# Substitutions in a minibinder against a bacterial DUF503 family protein

The target is a bacterial DUF503 family protein: MDDIRVTTGMLVLDLRLPHATSLKERRQELRSLLDRLRRLEFAAAQVGPADLQQRAFVAVSTVSGAPAQLEERLDQAEALAFGTAFEVSVLRRETGVWSGPSAW

The starting minibinder: SYTLEERYERMAAQADKEDPEFVGENIARLTKHAPGVSTEDKLRALRAVRDKALGRNAAMSAEIQKVIDDLERRS

Folding the sequences together gives this model.
């Protein structure tokens, strides 16, 4: 039968909005992205500097019992971000795997 | 709203302040996630930006070439 396997994943997104004319406009775009990530059941939060008019950073994380599924989920989060008005760079994409008692 | 070529140009310009390899990785991610754009149109845009980068930032042009090569291999 299957081992316990936990796969975790994390993205750090660098989001630029070069045509934003105010912090309010950037804040609205950021809120929209965070809400959409949350609706897909990612954990998501703005991180780093909060007061840049044309730039923001978002951390995203998720967990899965299968490595392939985790990679698909991180790809989904990336696709969502790249589909926004932000110019997106992925600063970090990390995955981790933990397997339960392998001797059993 | 920006065209895909304009998006690539703006990203390639980040190599003035960022590692070209890092920028190239993110150009590859944009290429993967650009919905509704044919492989032919992606290649056309990438080649245009590669050529514009040549002579100004050879490392960035080389990283764009890697994205082109990967895309051609998959097609």

Every structure here is computed, and each effect on binding comes from a calculated assessment of the interface rather than an experiment.

## Met60→Leu

The first candidate changes Met60, in the binder's fourth helix, which makes no steady contact with the target. The modelled interface is essentially unchanged, and the starting design remains the baseline. Leucine does not engage the target either, which probably explains the indifference.

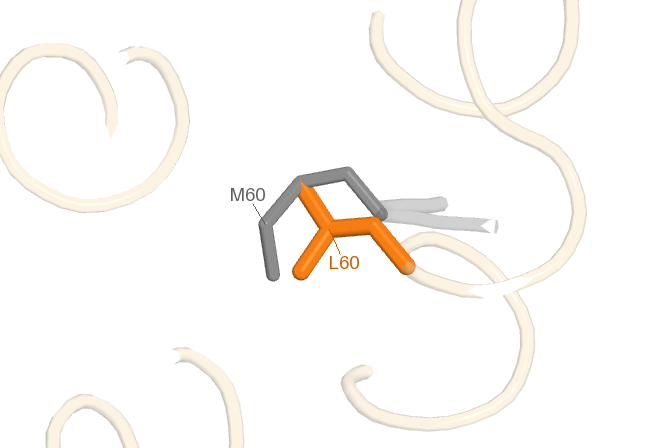
Met60→Leu, with the old side chain gray and the new one orange; target residues, blue in other close-ups, are too distant to appear. The close-ups each come from a single predicted structure, whose polar contacts are dashed; the text counts only contacts that most of the models share.

## Phe22→Met

Phe22, in the binder's second helix, lies against the target's strand residues Ser89, Val90 and Leu91. With methionine, the candidate is predicted to bind far worse. It cannot be placed reliably on the target; perhaps a flexible chain is a poor replacement for the broad, rigid ring.

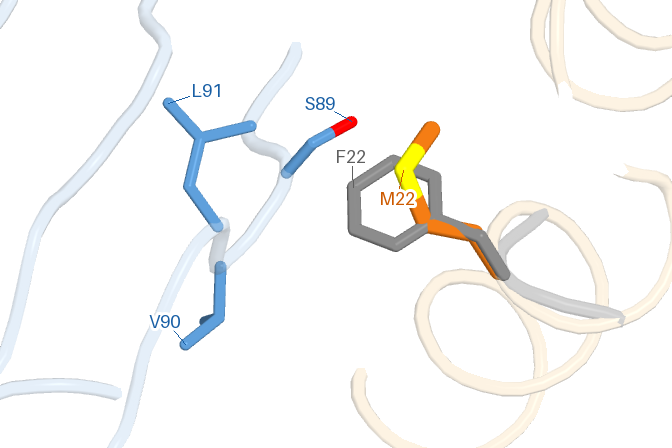
Phe22→Met, overlaid on the baseline pose, beside target Ser89, Val90 and Leu91.

## Tyr2→Phe

Tyr2, in the binder's N-terminal loop, rests against target His19 and hydrogen-bonds to it. Removing the hydroxyl improves the modelled interface, and Phe2 enters the baseline. The ring gives up the hydrogen bond but touches target Pro18 as well as His19, suggesting that nonpolar contact is worth more here.

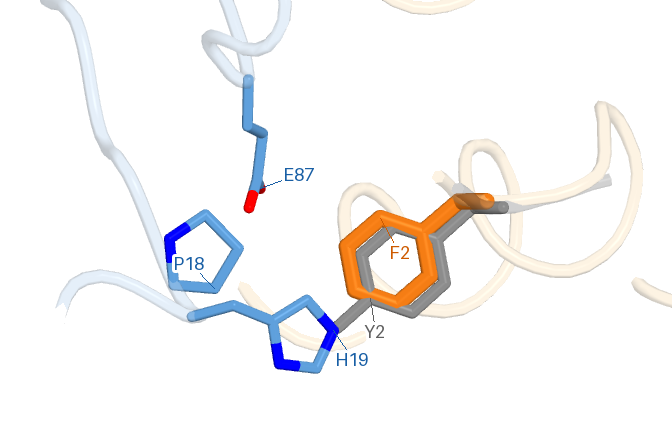
Tyr2→Phe with target Pro18, His19 and Glu87.

## Asn26→Ile

Asn26, in the binder's second helix, contacts target Ser89 and hydrogen-bonds to the backbone of Val90. The modelled interface deteriorates sharply with isoleucine. No dependable pose emerges, but a hydrocarbon side chain cannot make that hydrogen bond, a likely cause.

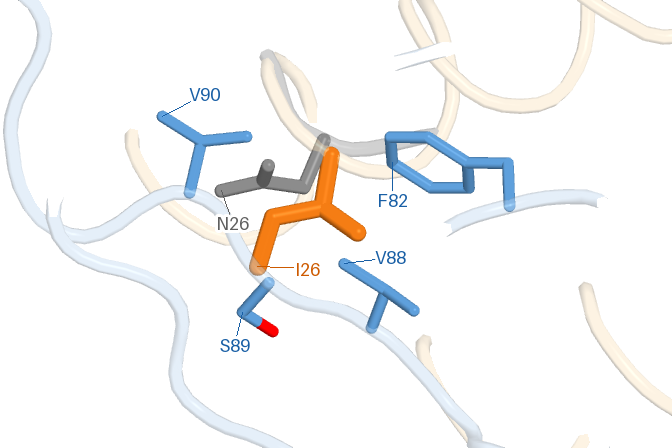
Asn26→Ile, superimposed on the baseline pose, near target Phe82, Val88, Ser89 and Val90.

## Arg10→Ser

From the binder's first helix, Arg10 touches target Pro18 and forms a salt bridge with Glu87. The serine candidate is predicted to bind far better and becomes the baseline. Ser10 hydrogen-bonds to target Glu87, and binder Met11 now settles against that glutamate too. Meanwhile, binder Phe2 leaves target Pro18, and binder Arg7 loses its hydrogen bond to the backbone of target Phe82. A small polar residue may let the helix sit more comfortably over Glu87, outweighing those losses.

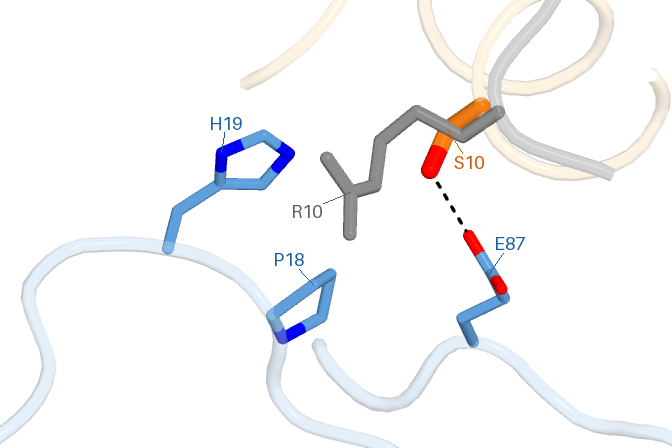
Arg10→Ser with target Pro18, His19 and Glu87.

## Asn26→Leu

Leucine replaces binder Asn26, which still meets target Ser89 and bonds to the Val90 backbone. Predicted binding is much worse, and the binder's position becomes uncertain. Leucine roughly matches asparagine in shape, so the missing polar amide is the probable explanation.

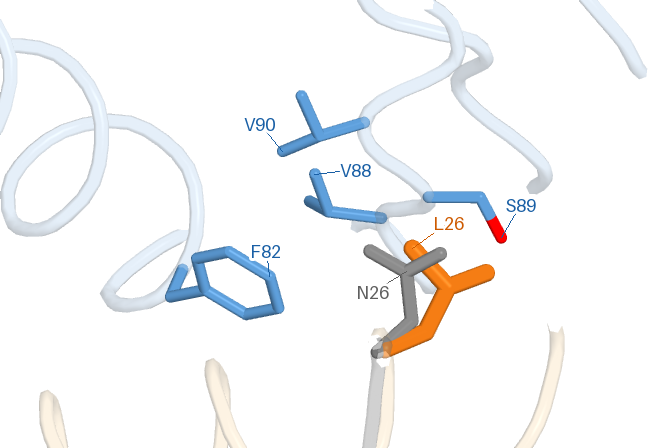
Asn26→Leu, laid onto the baseline pose, near target Phe82, Val88, Ser89 and Val90.

## Arg29→Ile

Arg29, in the binder's second helix, forms a salt bridge with target Glu78 and lies against Phe82 and Val90, though close to the target's positively charged Arg93. Isoleucine makes the modelled interface deteriorate badly, leaving no trustworthy pose. Losing the salt bridge and arginine's reach presumably costs more than relieving any repulsion gains.

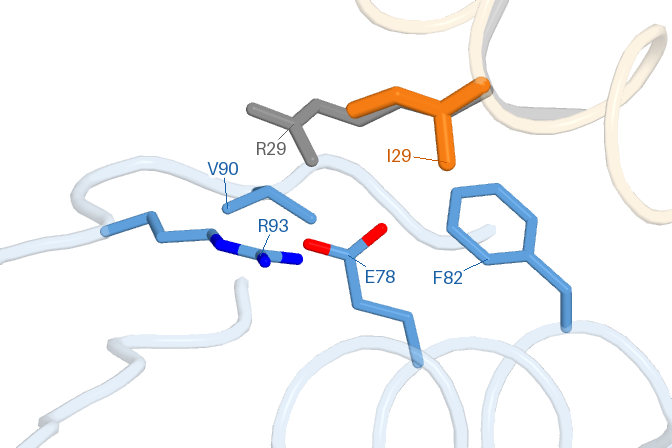
Arg29→Ile, overlaid on the baseline pose, among target Glu78, Phe82, Val90 and Arg93.

## Phe22→Leu

This substitution puts leucine where binder Phe22 covers target Ser89, Val90 and Leu91. The candidate is predicted to bind far worse. Leu22 holds no steady contact with the target. Taken with methionine, this suggests that the strand needs the ring's reach and flat face, beyond mere hydrophobicity.

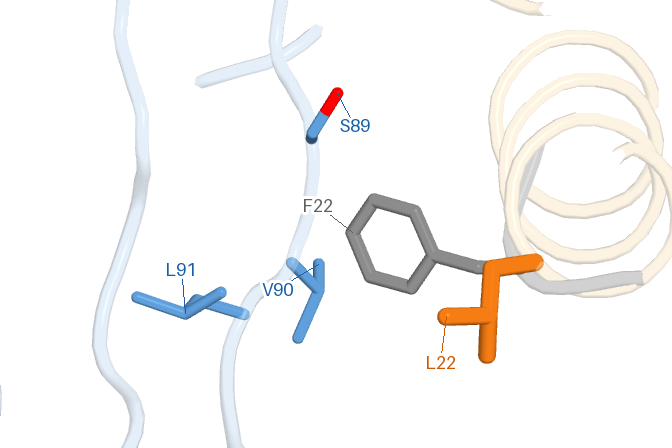
Phe22→Leu with target Ser89, Val90 and Leu91.

## Arg7→Glu

Arg7, in the binder's first helix, now only grazes target Thr84, Ala85 and Phe86. On reversing its charge, the modelled interface deteriorates greatly. Glu7 brushes target Phe86 and Glu87, and such faint contacts do not explain so large a loss, although repulsion from Glu87 may contribute.

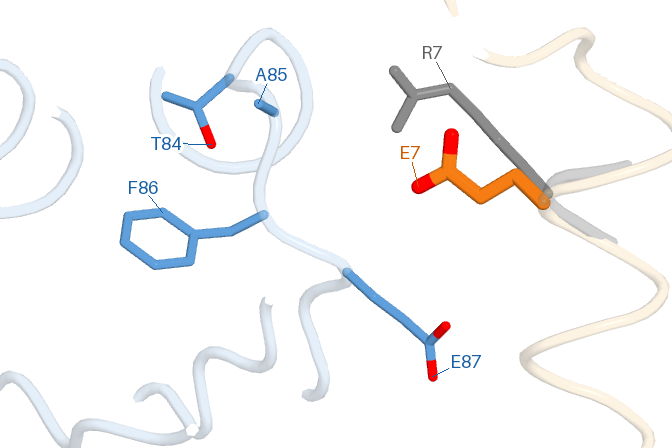
Arg7→Glu beside target Thr84, Ala85, Phe86 and Glu87.

## Gln14→Arg

Further along the binder's first helix, Gln14 leans on target Arg16 and hydrogen-bonds to both it and Glu87. With arginine the design is predicted to bind better, and the substitution is carried forward. Arg14 stays against target Arg16, forms a salt bridge with Glu87 and hydrogen-bonds to Ser89. These gains apparently outweigh bringing two positive charges together.

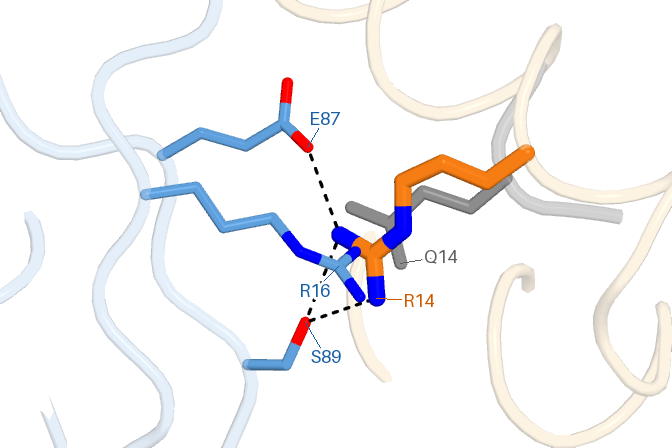
Gln14→Arg with target Arg16, Glu87 and Ser89.

## Ser10→Trp

Binder Ser10, hydrogen-bonded to target Glu87, becomes tryptophan. The modelled interface deteriorates severely. Trp10 contacts target His19 but makes no bond to Glu87, so the bulky ring seems to trade a useful polar interaction for less valuable packing.

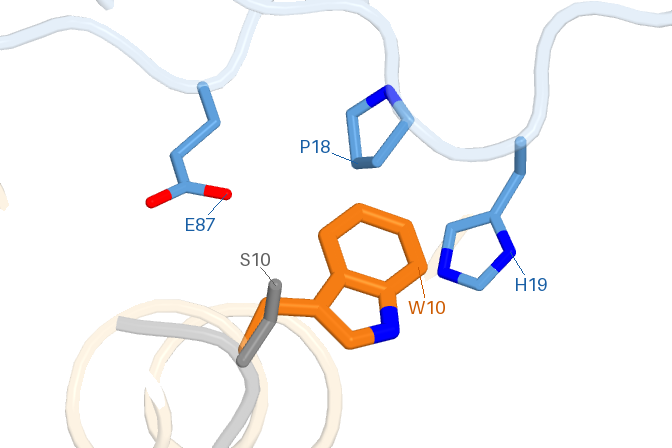
Ser10→Trp near target Pro18, His19 and Glu87.

## Ser10→Arg

Here the original arginine replaces binder Ser10 and its hydrogen bond to target Glu87, this time with Arg14 present in the binder. Predicted binding is worse, so serine stays. Arg10 recovers its contact with target Pro18 and its salt bridge to Glu87, and binder Arg7 again bonds to the backbone of target Phe82. Serine's advantage in both settings suggests that fit matters more than these extra interactions.

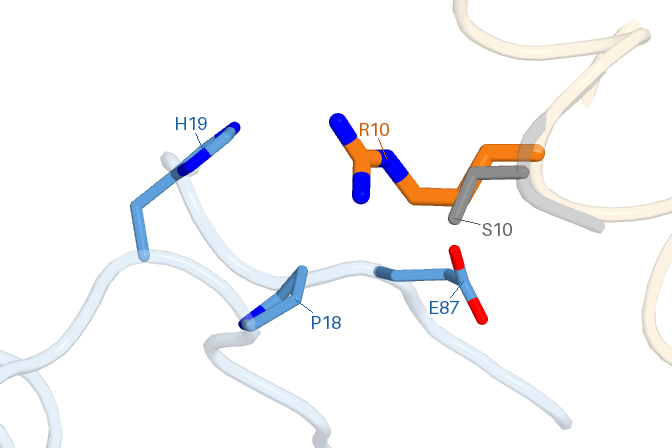
Ser10→Arg beside target Pro18, His19 and Glu87.

## Ser10→Tyr

Binder Ser10 offers target Glu87 a hydroxyl close to the helix; tyrosine carries one at the end of a ring. This candidate is predicted to bind much worse. Tyr10 lies against Glu87 without hydrogen-bonding to it, and binder Arg14 loses its salt bridge there. Binder Arg7 gains a bridge to Glu87 and a bond to the backbone of target Phe82, apparently too little to offset the disruption.

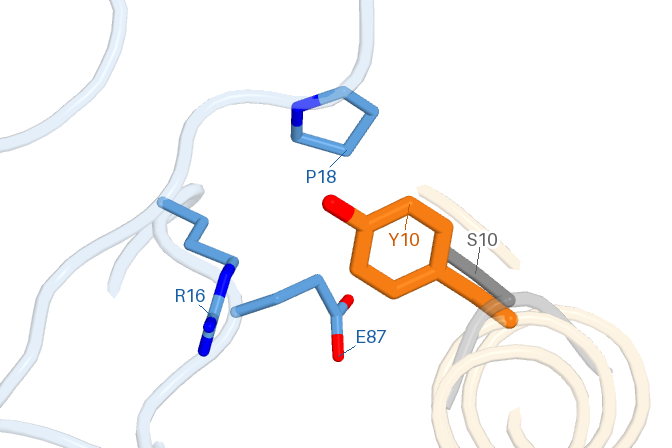
Ser10→Tyr with target Arg16, Pro18 and Glu87.

## Asn26→Thr

Threonine puts a different polar group at binder position 26, where asparagine touches target Ser89 and bonds to the Val90 backbone. A large deterioration of the modelled interface follows. Thr26 keeps the Ser89 contact but lacks the hydrogen bond, probably because its hydroxyl cannot reach as far as the amide.

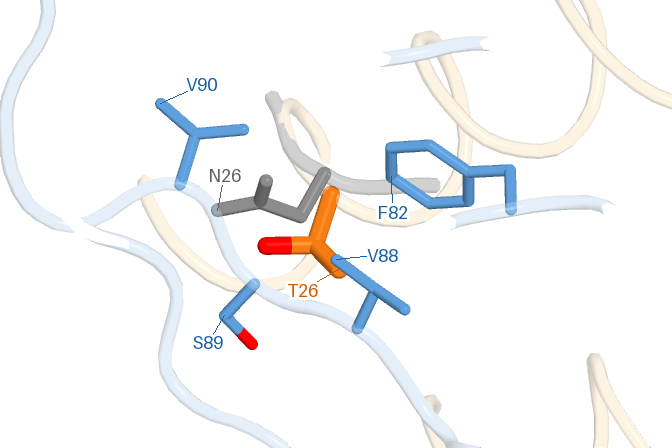
Asn26→Thr near target Phe82, Val88, Ser89 and Val90.

## Asn26→Asp

Aspartate preserves the shape of binder Asn26, swapping the amide beside target Ser89 and Val90 for a carboxylate. The design is predicted to bind far worse and has no reliable placement. If asparagine donates its hydrogen bond to the Val90 carbonyl, this makes sense, since a charged carboxylate can only accept.

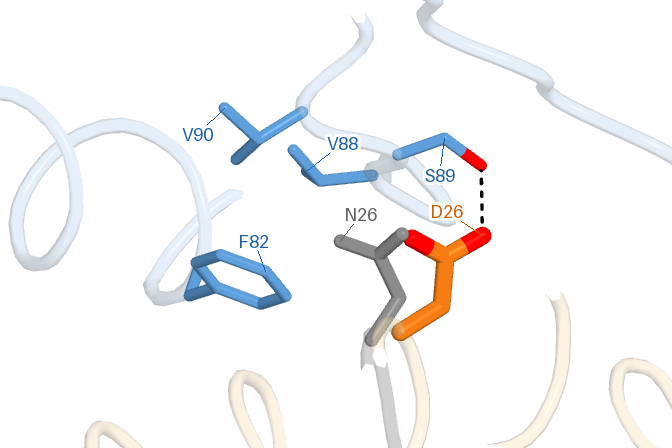
Asn26→Asp with target Phe82, Val88, Ser89 and Val90.

## Asn26→Glu

Glutamate brings a longer, acidic side chain to where binder Asn26 meets target Ser89 and the Val90 backbone. Again the modelled interface deteriorates steeply, and the pose is unresolved. Extra length supplies no donor, so the same explanation plausibly applies.

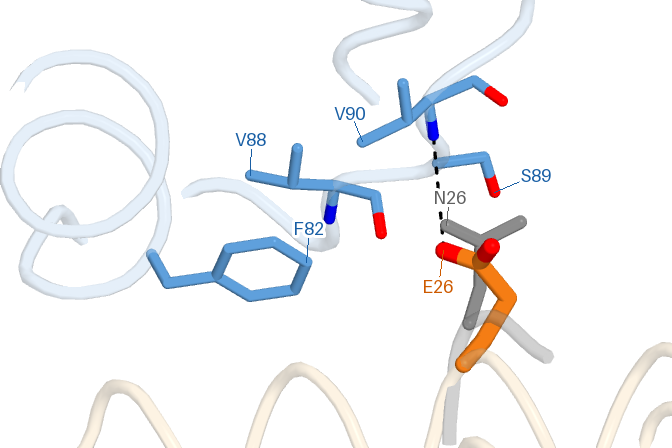
Asn26→Glu beside target Phe82, Val88, Ser89 and Val90.

## Leu30→Ile

Leu30, in the binder's second helix, sits against target Phe82. With its isomer, the candidate is predicted to bind worse. Ile30 still touches Phe82, while binder Arg29 adds packing against target Glu78 and binder Lys32 comes near the like charge of target Arg93. Branching closer to the backbone may shift the local fit unfavorably, though the contacts do not settle the cause.

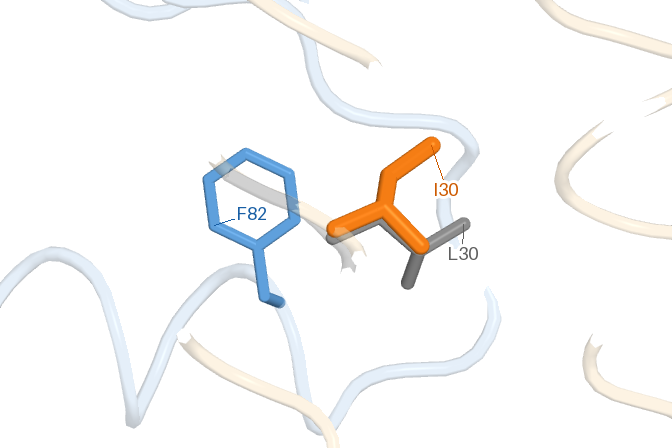
Leu30→Ile with target Phe82.

## Arg29→Trp

Tryptophan replaces binder Arg29, which pairs with target Glu78 and covers Phe82 and Val90 near Arg93. Predicted binding is far worse, with no well-defined complex to inspect. As with isoleucine, hydrophobic surface seems unable to stand in for a long, flexible, positively charged side chain.

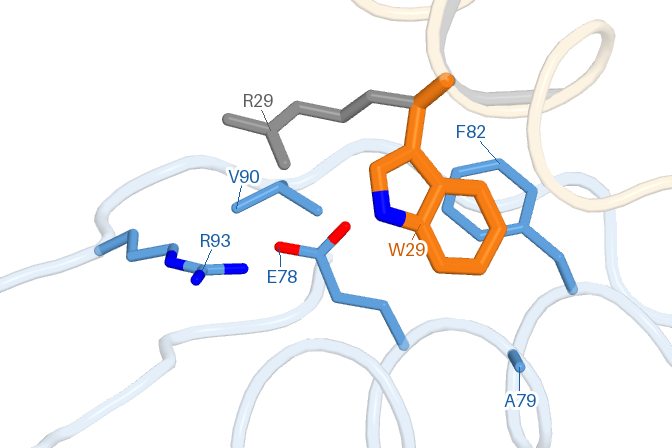
Arg29→Trp, superimposed on the baseline pose, among target Glu78, Ala79, Phe82, Val90 and Arg93.

## Ser10→Phe

Phenylalanine takes the place of binder Ser10, the hydrogen-bond partner of target Glu87. The modelled interface deteriorates heavily. Like tryptophan, Phe10 rests on target His19 and offers Glu87 no bond, consistent with a preference for a small polar residue here.

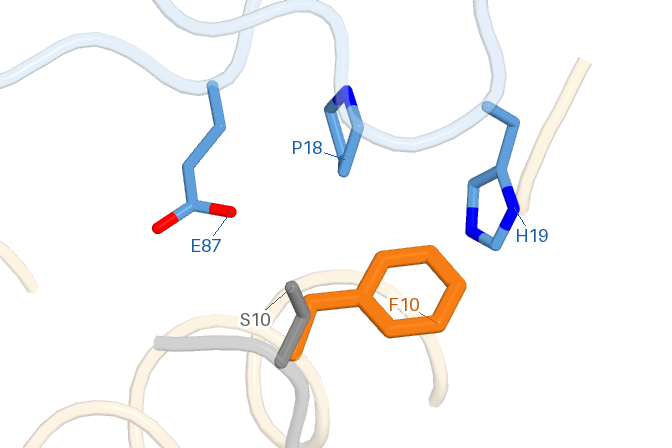
Ser10→Phe near target Pro18, His19 and Glu87.

## The resulting design and what the target wants

The best design carries Tyr2→Phe, Arg10→Ser and Gln14→Arg. It has a confidently modelled interface and is predicted to bind far better than the starting minibinder.

Its sequence: SFTLEERYESMAARADKEDPEFVGENIARLTKHAPGVSTEDKLRALRAVRDKALGRNAAMSAEIQKVIDDLERRS

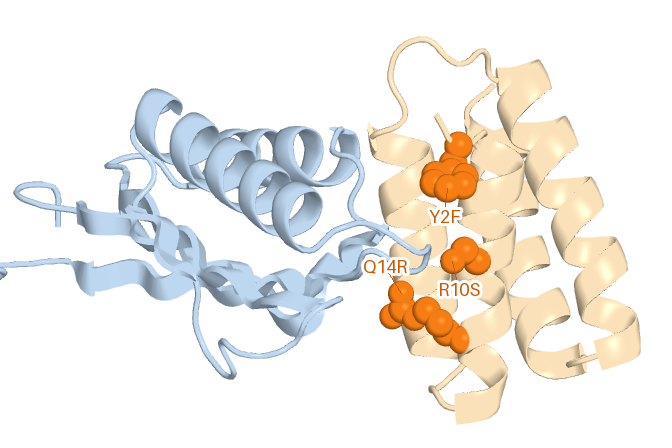
The whole final complex, with the target pale blue, the binder pale orange and the side chains that differ from the start as orange spheres.

The predictions favor keeping the binder's second helix as it is. Position 22 calls for an aromatic ring over target Ser89, Val90 and Leu91; position 26 for asparagine, bonded to the target's Val90 backbone; and position 29 for arginine, pairing with target Glu78 while covering Phe82 and Val90. At position 30, leucine is preferred to isoleucine against target Phe82. Binder Lys32 pairs with target Asp75, and binder His33 hydrogen-bonds to target Glu78 while touching Ala79 and Phe82, although no substitution tests either.

Around the first helix, the predictions favor a well-fitted set of partners for target Glu87: a small hydrogen-bonding serine at binder position 10, Met11 packed alongside, and an arginine at 14 that also reaches target Ser89. In the binder's loops, phenylalanine at position 2 is preferred to tyrosine beside target His19, and the untested Glu18 forms a salt bridge with target Arg16.

On the same computed evidence, a binder should avoid bulky residues at position 10, glutamate at 7, aliphatic replacements for the ring at 22, hydrophobic replacements for arginine at 29, and side chains at 26 that give up the hydrogen bond to the target's backbone.